# Designing a minibinder against a bacterial glyoxalase-family protein

The target was a bacterial protein of the glyoxalase/bleomycin resistance/dioxygenase family, and the starting design was a 94-residue minibinder.

Target sequence: MIERLRQVFVHAHNLHEQCRFYETLGFKLRFRDGDRWAQFDTGDASFALAGDEEALGAAPGEWLPVFQVPSLDVSMTEARAAGGTVGDVRDMGDHGRTVRVTDNAGASFALFQPA

Starting design: MSYKNVNFTKEEVKEMFKGDKEGLKLFLEVLYEKVNTLEGEEYEKYLELFSKLMVKKYGPMGYDENSEPADVDFEEVKDAVEALLKLMEELNNQ

This is the structural model for those sequences.
Amino acid sequence: MIERLRQVFVHAHNLHEQCRFYETLGFKLRFRDGDRWAQFDTGDASFALAGDEEALGAAPGEWLPVFQVPSLDVSMTEARAAGGTVGDVRDMGDHGRTVRVTDNAGASFALFQPA
Amino acid sequence: MSYKNVNFTKEEVKEMFKGDKEGLKLFLEVLYEKVNTLEGEEYEKYLELFSKLMVKKYGPMGYDENSEPADVDFEEVKDAVEALLKLMEELNNQ
């Protein structure tokens, strides 16, 4: 069961310079964690720049939508059964768990389970 | 809603960390509004302090308006909180 589109992020190899680009266009930063993550205030779903360590294997410039699920393990099992591939779970402790999924046609996205 | 004249004591914020998630969310929204009134080097300084607090409470994918903040010991963030409260006091006195 998919609860909602929570976030979209893009792998930003030069996060600070890309952050300035979006700020120039009028995006407002909600917060920034060094060169790891910059999250903008874009309404119900957030937009973020993900540094190299946070990009879940996305190539530079690749965008990944993040869908919130109630059970990551259930969704991973369903994705495999439907012909997709599932990456390694990133366990962020009290901040939740996330995993990259690629569908049966090569499109990638992330699943996120809140803590 | 306008956060003009909203302020918090250090003790009020400390108590929020003991389970008052709605109070903490309001505090963080007030801080965000105040930081966004700043420009230049002052903005960058206080955005960094605010961001340390946000990263501790929510992490990279955790924040949205419906998210619950993680339990974080106040002692881990007290210096950032103190600096941000001083900023709020200064801005409220302008």
């Amino acid at each position: 069961m998919i609860e909602r589109l929570r976030q979209v992020f893009v792998h930003a190899h030069n996060l600070h310079e890309q952050c300035r680009f979006y700020e120039t266009l009028g995006f407002k930063l909600r917060f920034r964690d060094g060169d790891r993550w910059a999250q903008f205030d874009t309404g119900d779903a957030s937009f973020a720049l993900a540094g190299d360590e946070e990009a879940l294997g996305a190539a530079p410039g690749e965008w990944l939508p993040v869908f919130q699920v109630p059970s990551l393990d259930v969704s991973m099992t369903e994705a495999r059964a439907a012909g997709g591939t599932v990456g390694d779970v990133r366990d962020m402790g009290d901040h939740g768990r996330t995993v990259r999924v690629t569908d049966n046609a090569g499109a990638s996205f992330a699943l996120f389970q809140p803590a | 809603m306008s956060y003009k004249n909203v302020n918090f004591t250090k003790e009020e914020v400390k108590e929020m960390f003991k389970g008052d998630k709605e109070g903490l969310k309001l505090f963080l929204e007030v801080l965000y509004e105040k930081v966004n009134t700043l420009e230049g080097e002052e903005y960058e300084k206080y955005l960094e302090l605010f961001s340390k607090l946000m990263v501790k409470k929510y992490g990279p994918m955790g924040y949205d308006e419906n998210s619950e903040p993680a339990d974080v010991d106040f002692e881990e963030v007290k210096d950032a909180v103190e600096a941000l409260l001083k900023l709020m006091e200064e801005l409220n006195n302008q």

The binder's third helix lay against the target strand carrying R30, F31, R32 and D33. The loop after that helix ran across the target's sheet, with binder M61 resting on hydrophobic side chains and binder D64 pairing with target R4 and R6. From the second helix, binder E29 and Y32 met target R30.

All structures and changes in binding described here were computed, with none measured. Each trial changed the baseline, meaning the best design up to that point.

## 1. S51Q

Binder S51, in the third helix, packed against target F31 and R32 and hydrogen-bonded to the R32 backbone. With glutamine there, the modelled interface deteriorated sharply, and no reliable pose emerged. Serine can probably reach that backbone in a space too tight for a longer side chain.

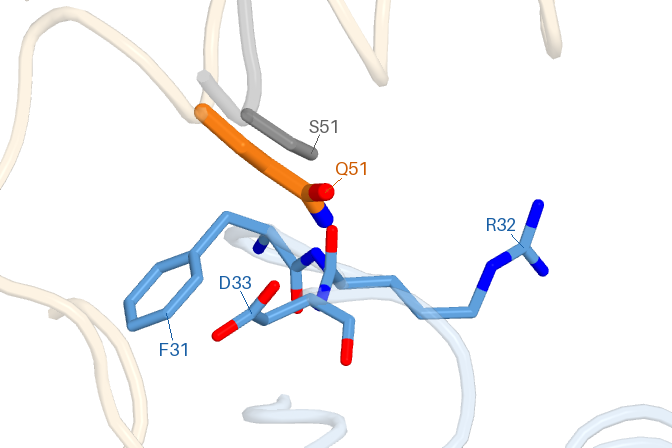
S51Q, overlaid on the earlier pose near target F31, R32 and D33, with the old side chain gray, the new one orange and target residues blue. Throughout, dashed lines are the polar contacts of just the one model drawn; the discussion ignores those that don't recur across predictions.

## 2. G59E

Binder G59, just past the third helix, only grazed target F31 and H95. The glutamate variant was predicted to bind more weakly, and its placement was uncertain. The turn may need glycine's flexibility or lack room for a side chain.

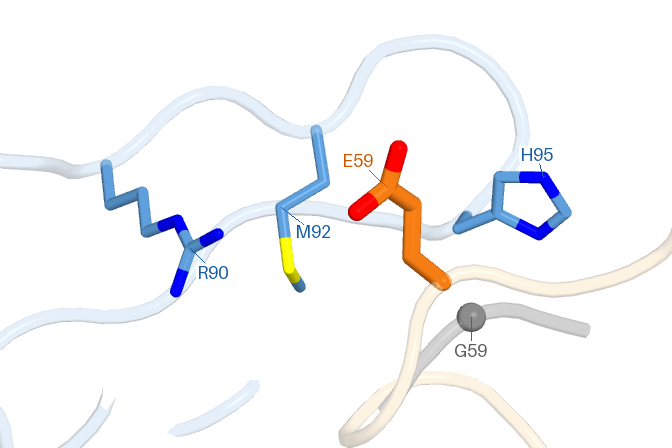
G59E near target R90, M92 and H95.

## 3. S51Y

Tyrosine replaced the serine that sat against target F31 and R32. The change was predicted to be very harmful and left no trustworthy pose. As with glutamine, crowding between helix and strand was the likely cause.

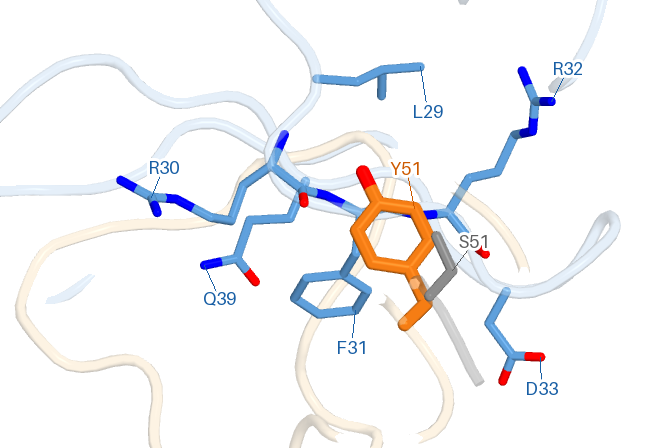
S51Y, overlaid on the earlier pose beside target L29 to D33 and Q39.

## 4. Y58S

Binder Y58, at the end of the third helix, made only glancing contact with target H95. Serine was predicted to bind far more weakly, with no dependable pose. So slight a contact does not explain the loss, though the ring might support the binder's own fold.

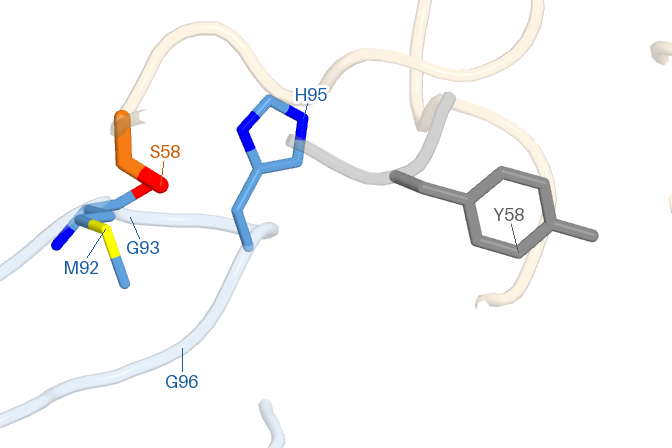
Y58S, overlaid on the earlier pose near target M92, G93, H95 and G96.

## 5. L47Y

Binder L47, one helical turn before S51, brushed target L29 and R32. The modelled interface deteriorated badly with tyrosine, and the binder could not be placed with confidence. A long, rigid ring may not fit where leucine did.

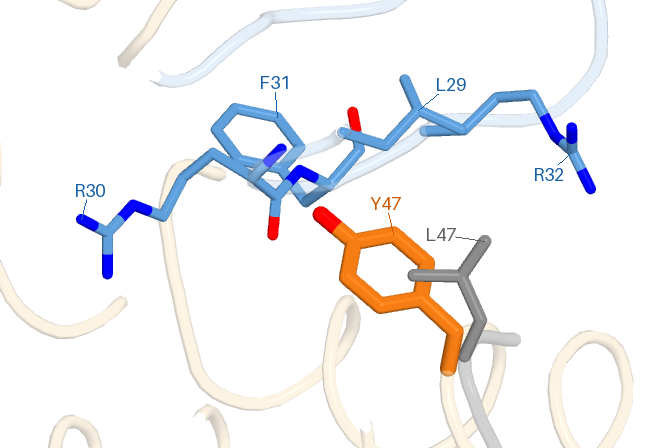
L47Y, overlaid on the earlier pose beside target L29, R30, F31 and R32.

## 6. K57S/E65S

Binder K57, in the third helix, skimmed target H95, while loop residue E65 sat close to the similarly charged target D44. The double change was predicted to bind much more tightly and became the baseline.

Each serine made only light contact with the same neighbour, and the binder's G59 backbone gained a hydrogen bond to target H95. Relief of the repulsion from D44 is a plausible reason, but neither change was tested alone.

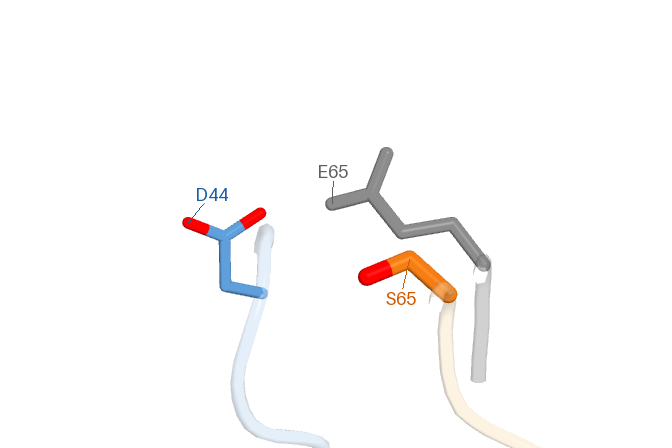
E65S beside target D44.

## 7. Y43W/Y63F

Binder Y43, in the third helix, lay at the fringe of target E23 and L29, and loop residue Y63 packed on target R30 and Q39. Together the changes were predicted to be harmful.

W43 packed on target L29, and F63 kept R30 while its backbone bonded to target Q39 and S46. However, binder E29 lost its salt bridge to R30, and binder Y32 its hydrogen bond to target D41. Those losses may have outweighed the gains, though neither change can be singled out.

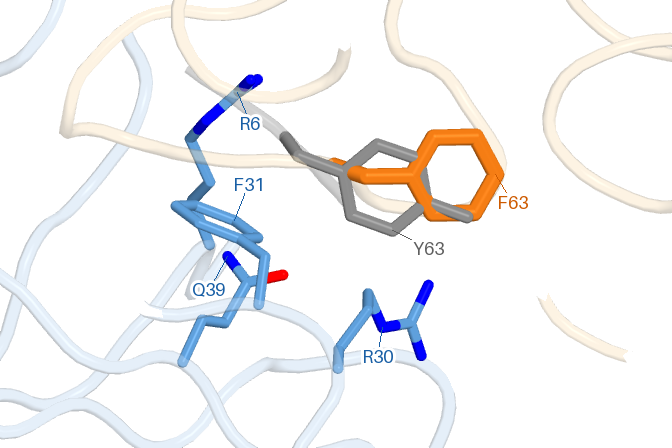
Y63F among target R6, R30, F31 and Q39.

## 8. N66K

Binder N66, in the loop, rested on target R4. Lysine improved the modelled interface and was carried forward.

K66 packed on the same arginine. Elsewhere, binder Y32 regained a hydrogen bond to the target's L29 backbone, while binder G59 lost its bond to target H95. The contacts offer no clear explanation for favoring a positive residue beside arginine.

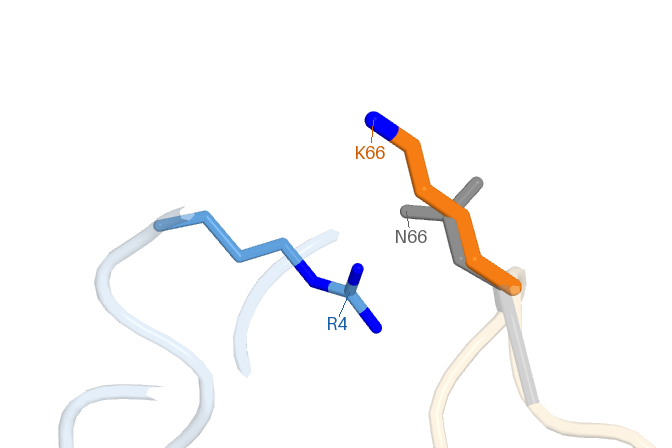
N66K beside target R4.

## 9. S51Q

Glutamine was tried on the updated baseline, where binder S51 still packed on target F31 and R32 and bonded to the R32 backbone. This variant was predicted to bind far more weakly.

Q51 did reach the backbones of target R30 and R32, but binder E44 lost its salt bridge to R32, and binder Y32 and K56 lost hydrogen bonds to target L29 and H95. The larger residue probably displaced the helix, gaining a local bond at its neighbours' expense.

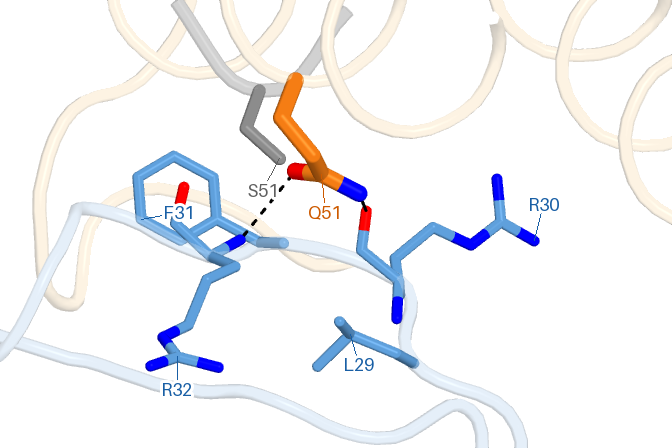
S51Q against target L29, R30, F31 and R32.

## 10. V55L

Binder V55, in the third helix, packed against target F31 and D33. Leucine was predicted to be harmless but no better, so valine stayed. L55 kept the same partners, suggesting room for a slightly larger aliphatic group.

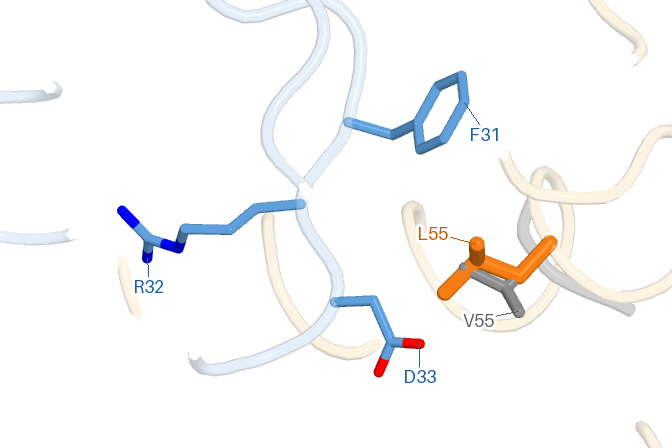
V55L beside target F31, R32 and D33.

## 11. S67D

Binder S67, in the loop, hydrogen-bonded to target R6. Aspartate left predicted binding about the same and was not kept.

D67 formed a salt bridge with R6, while binder P60 shifted from target W37 toward M92 and H95. The charge pair may have offered little over the existing hydrogen bond.

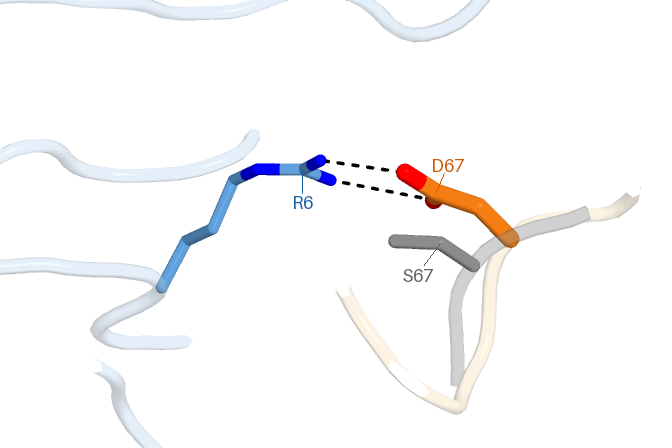
S67D beside target R6.

## 12. F50Y

Binder F50, in the third helix, had only marginal contact with target R30. The tyrosine variant was predicted to bind more tightly and became the baseline.

Y50 packed on R30 and hydrogen-bonded to it, and binder M61 added packing on target L56 and F112. The hydroxyl probably helped by giving the arginine a polar partner while preserving the ring.

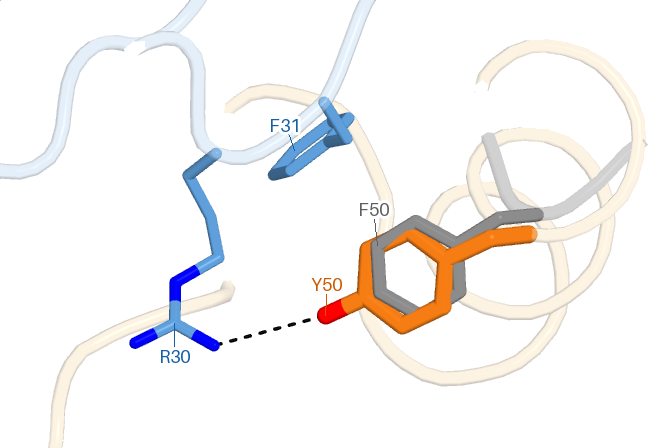
F50Y beside target R30 and F31.

## 13. D64T

Binder D64, in the loop, formed salt bridges with target R4 and R6. The modelled interface was essentially unchanged with threonine, and aspartate was retained.

T64 hydrogen-bonded to R4 and packed on R6, while binder S65 gained a hydrogen bond to target D44. These neutral contacts apparently made up for the lost charge.

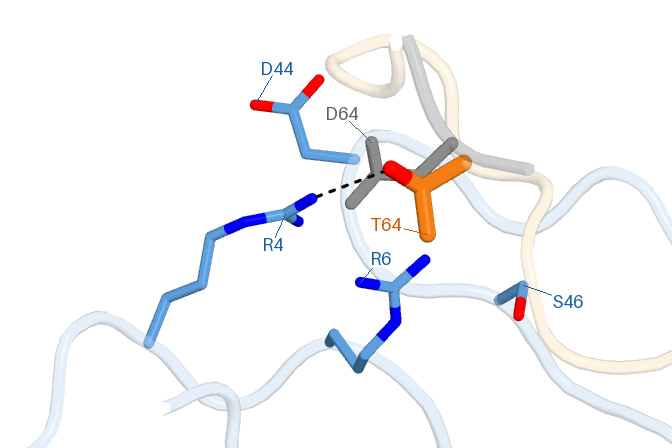
D64T among target R4, R6, D44 and S46.

## 14. D71F

Binder D71, farther along the loop, scarcely reached target D94. Phenylalanine was predicted to be neutral and was not adopted. F71 found no lasting contact with the target, so the position probably lies outside the useful interface.

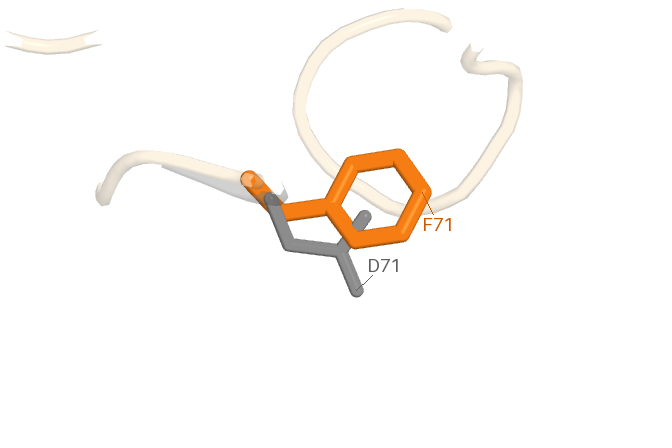
D71F, with no target residue close enough to draw.

## 15. K66R

Binder K66 packed on target R4. Swapping it for arginine made no real difference to predicted binding, and lysine remained. R66 kept the packing but brought its charge close to that of R4, which the site seemed to tolerate.

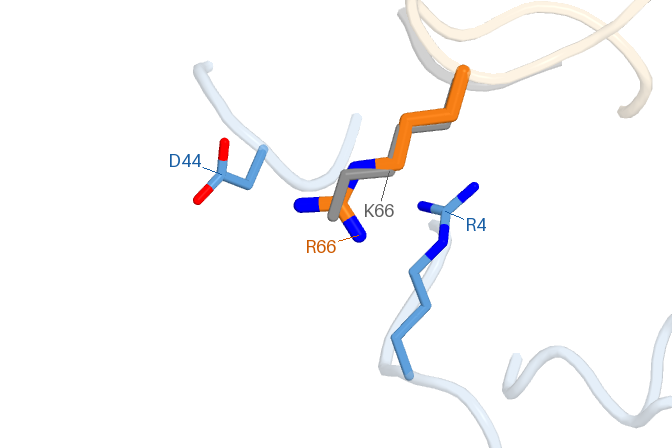
K66R near target R4 and D44.

## 16. Y63E

Binder Y63 packed on target R30, and its backbone hydrogen-bonded to target Q39. Glutamate was predicted to be helpful and entered the baseline.

E63 formed a salt bridge with R30 and a side-chain hydrogen bond to Q39, with its backbone bonding to Q39 and target S46. Binder Y50 lost its hydrogen bond to R30, so the carboxylate may have taken over as a better partner for the arginine.

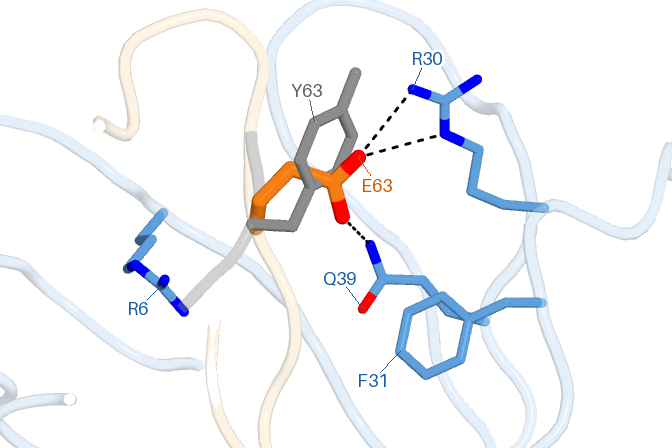
Y63E among target R6, R30, F31 and Q39.

## 17. Y32D

Binder Y32, in the second helix, packed on target K28 and R30 and hydrogen-bonded to target D41 and the L29 backbone. With aspartate, the modelled interface deteriorated greatly.

D32 formed salt bridges with K28 and R30 but gave up the ring's packing and hydrogen bonds. Charge pairing apparently could not replace tyrosine's reach and shape.

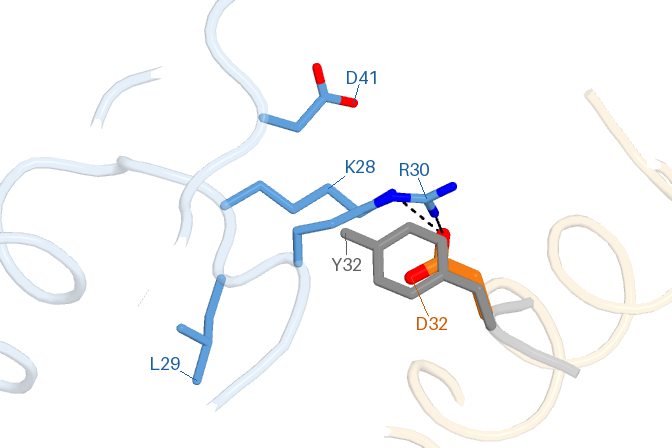
Y32D among target K28, L29, R30 and D41.

## The resulting design

The best design overall came from trial 16 and carried F50Y/K57S/Y63E/E65S/N66K. It was predicted to bind much more tightly than the starting design, with a confidently modelled interface.

Final design: MSYKNVNFTKEEVKEMFKGDKEGLKLFLEVLYEKVNTLEGEEYEKYLELYSKLMVKSYGPMGEDSKSEPADVDFEEVKDAVEALLKLMEELNNQ

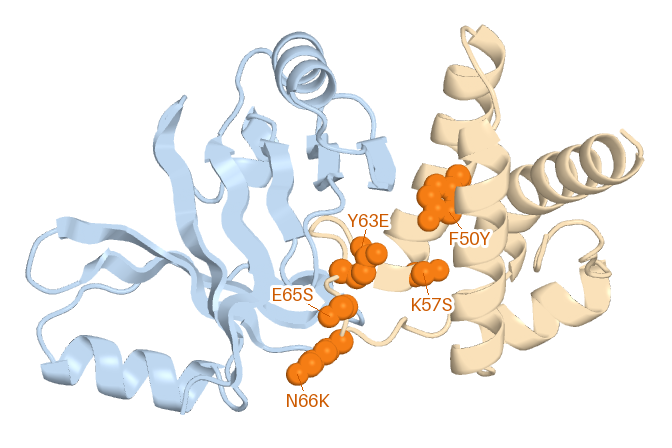
The final complex, with the target pale blue, the binder pale orange and the side chains that differ from the start as orange spheres.

## What the target wants from a binder

The predictions favor a helix fitted closely against target L29 to D33, with a small serine at binder position 51, leucine at 47, tyrosine at 50 and valine or leucine at 55. Around target R30 they favor tyrosine at binder position 32 and glutamate at 63, alongside the salt bridge from binder E29. Binder E44's pairing with target R32 and binder M61's packing on target W37, V66, M92 and T98 also carried the modelled interface, though neither position was varied.

In the binder's loop, the predictions favor lysine or arginine at 66 and accept either an acidic or a small hydroxyl side chain at 64 and 67, facing target R4 and R6. Serines at 57 and 65 were favored as a pair, plausibly because an acid is unwelcome beside target D44.

The predictions argue against extra bulk at binder positions 47 and 51, against replacing Y58 with serine or G59 with glutamate despite their light contacts, and against trading Y32 for a short acid. A new salt bridge was no guarantee of a predicted gain, particularly when it cost packing and hydrogen bonds already in place.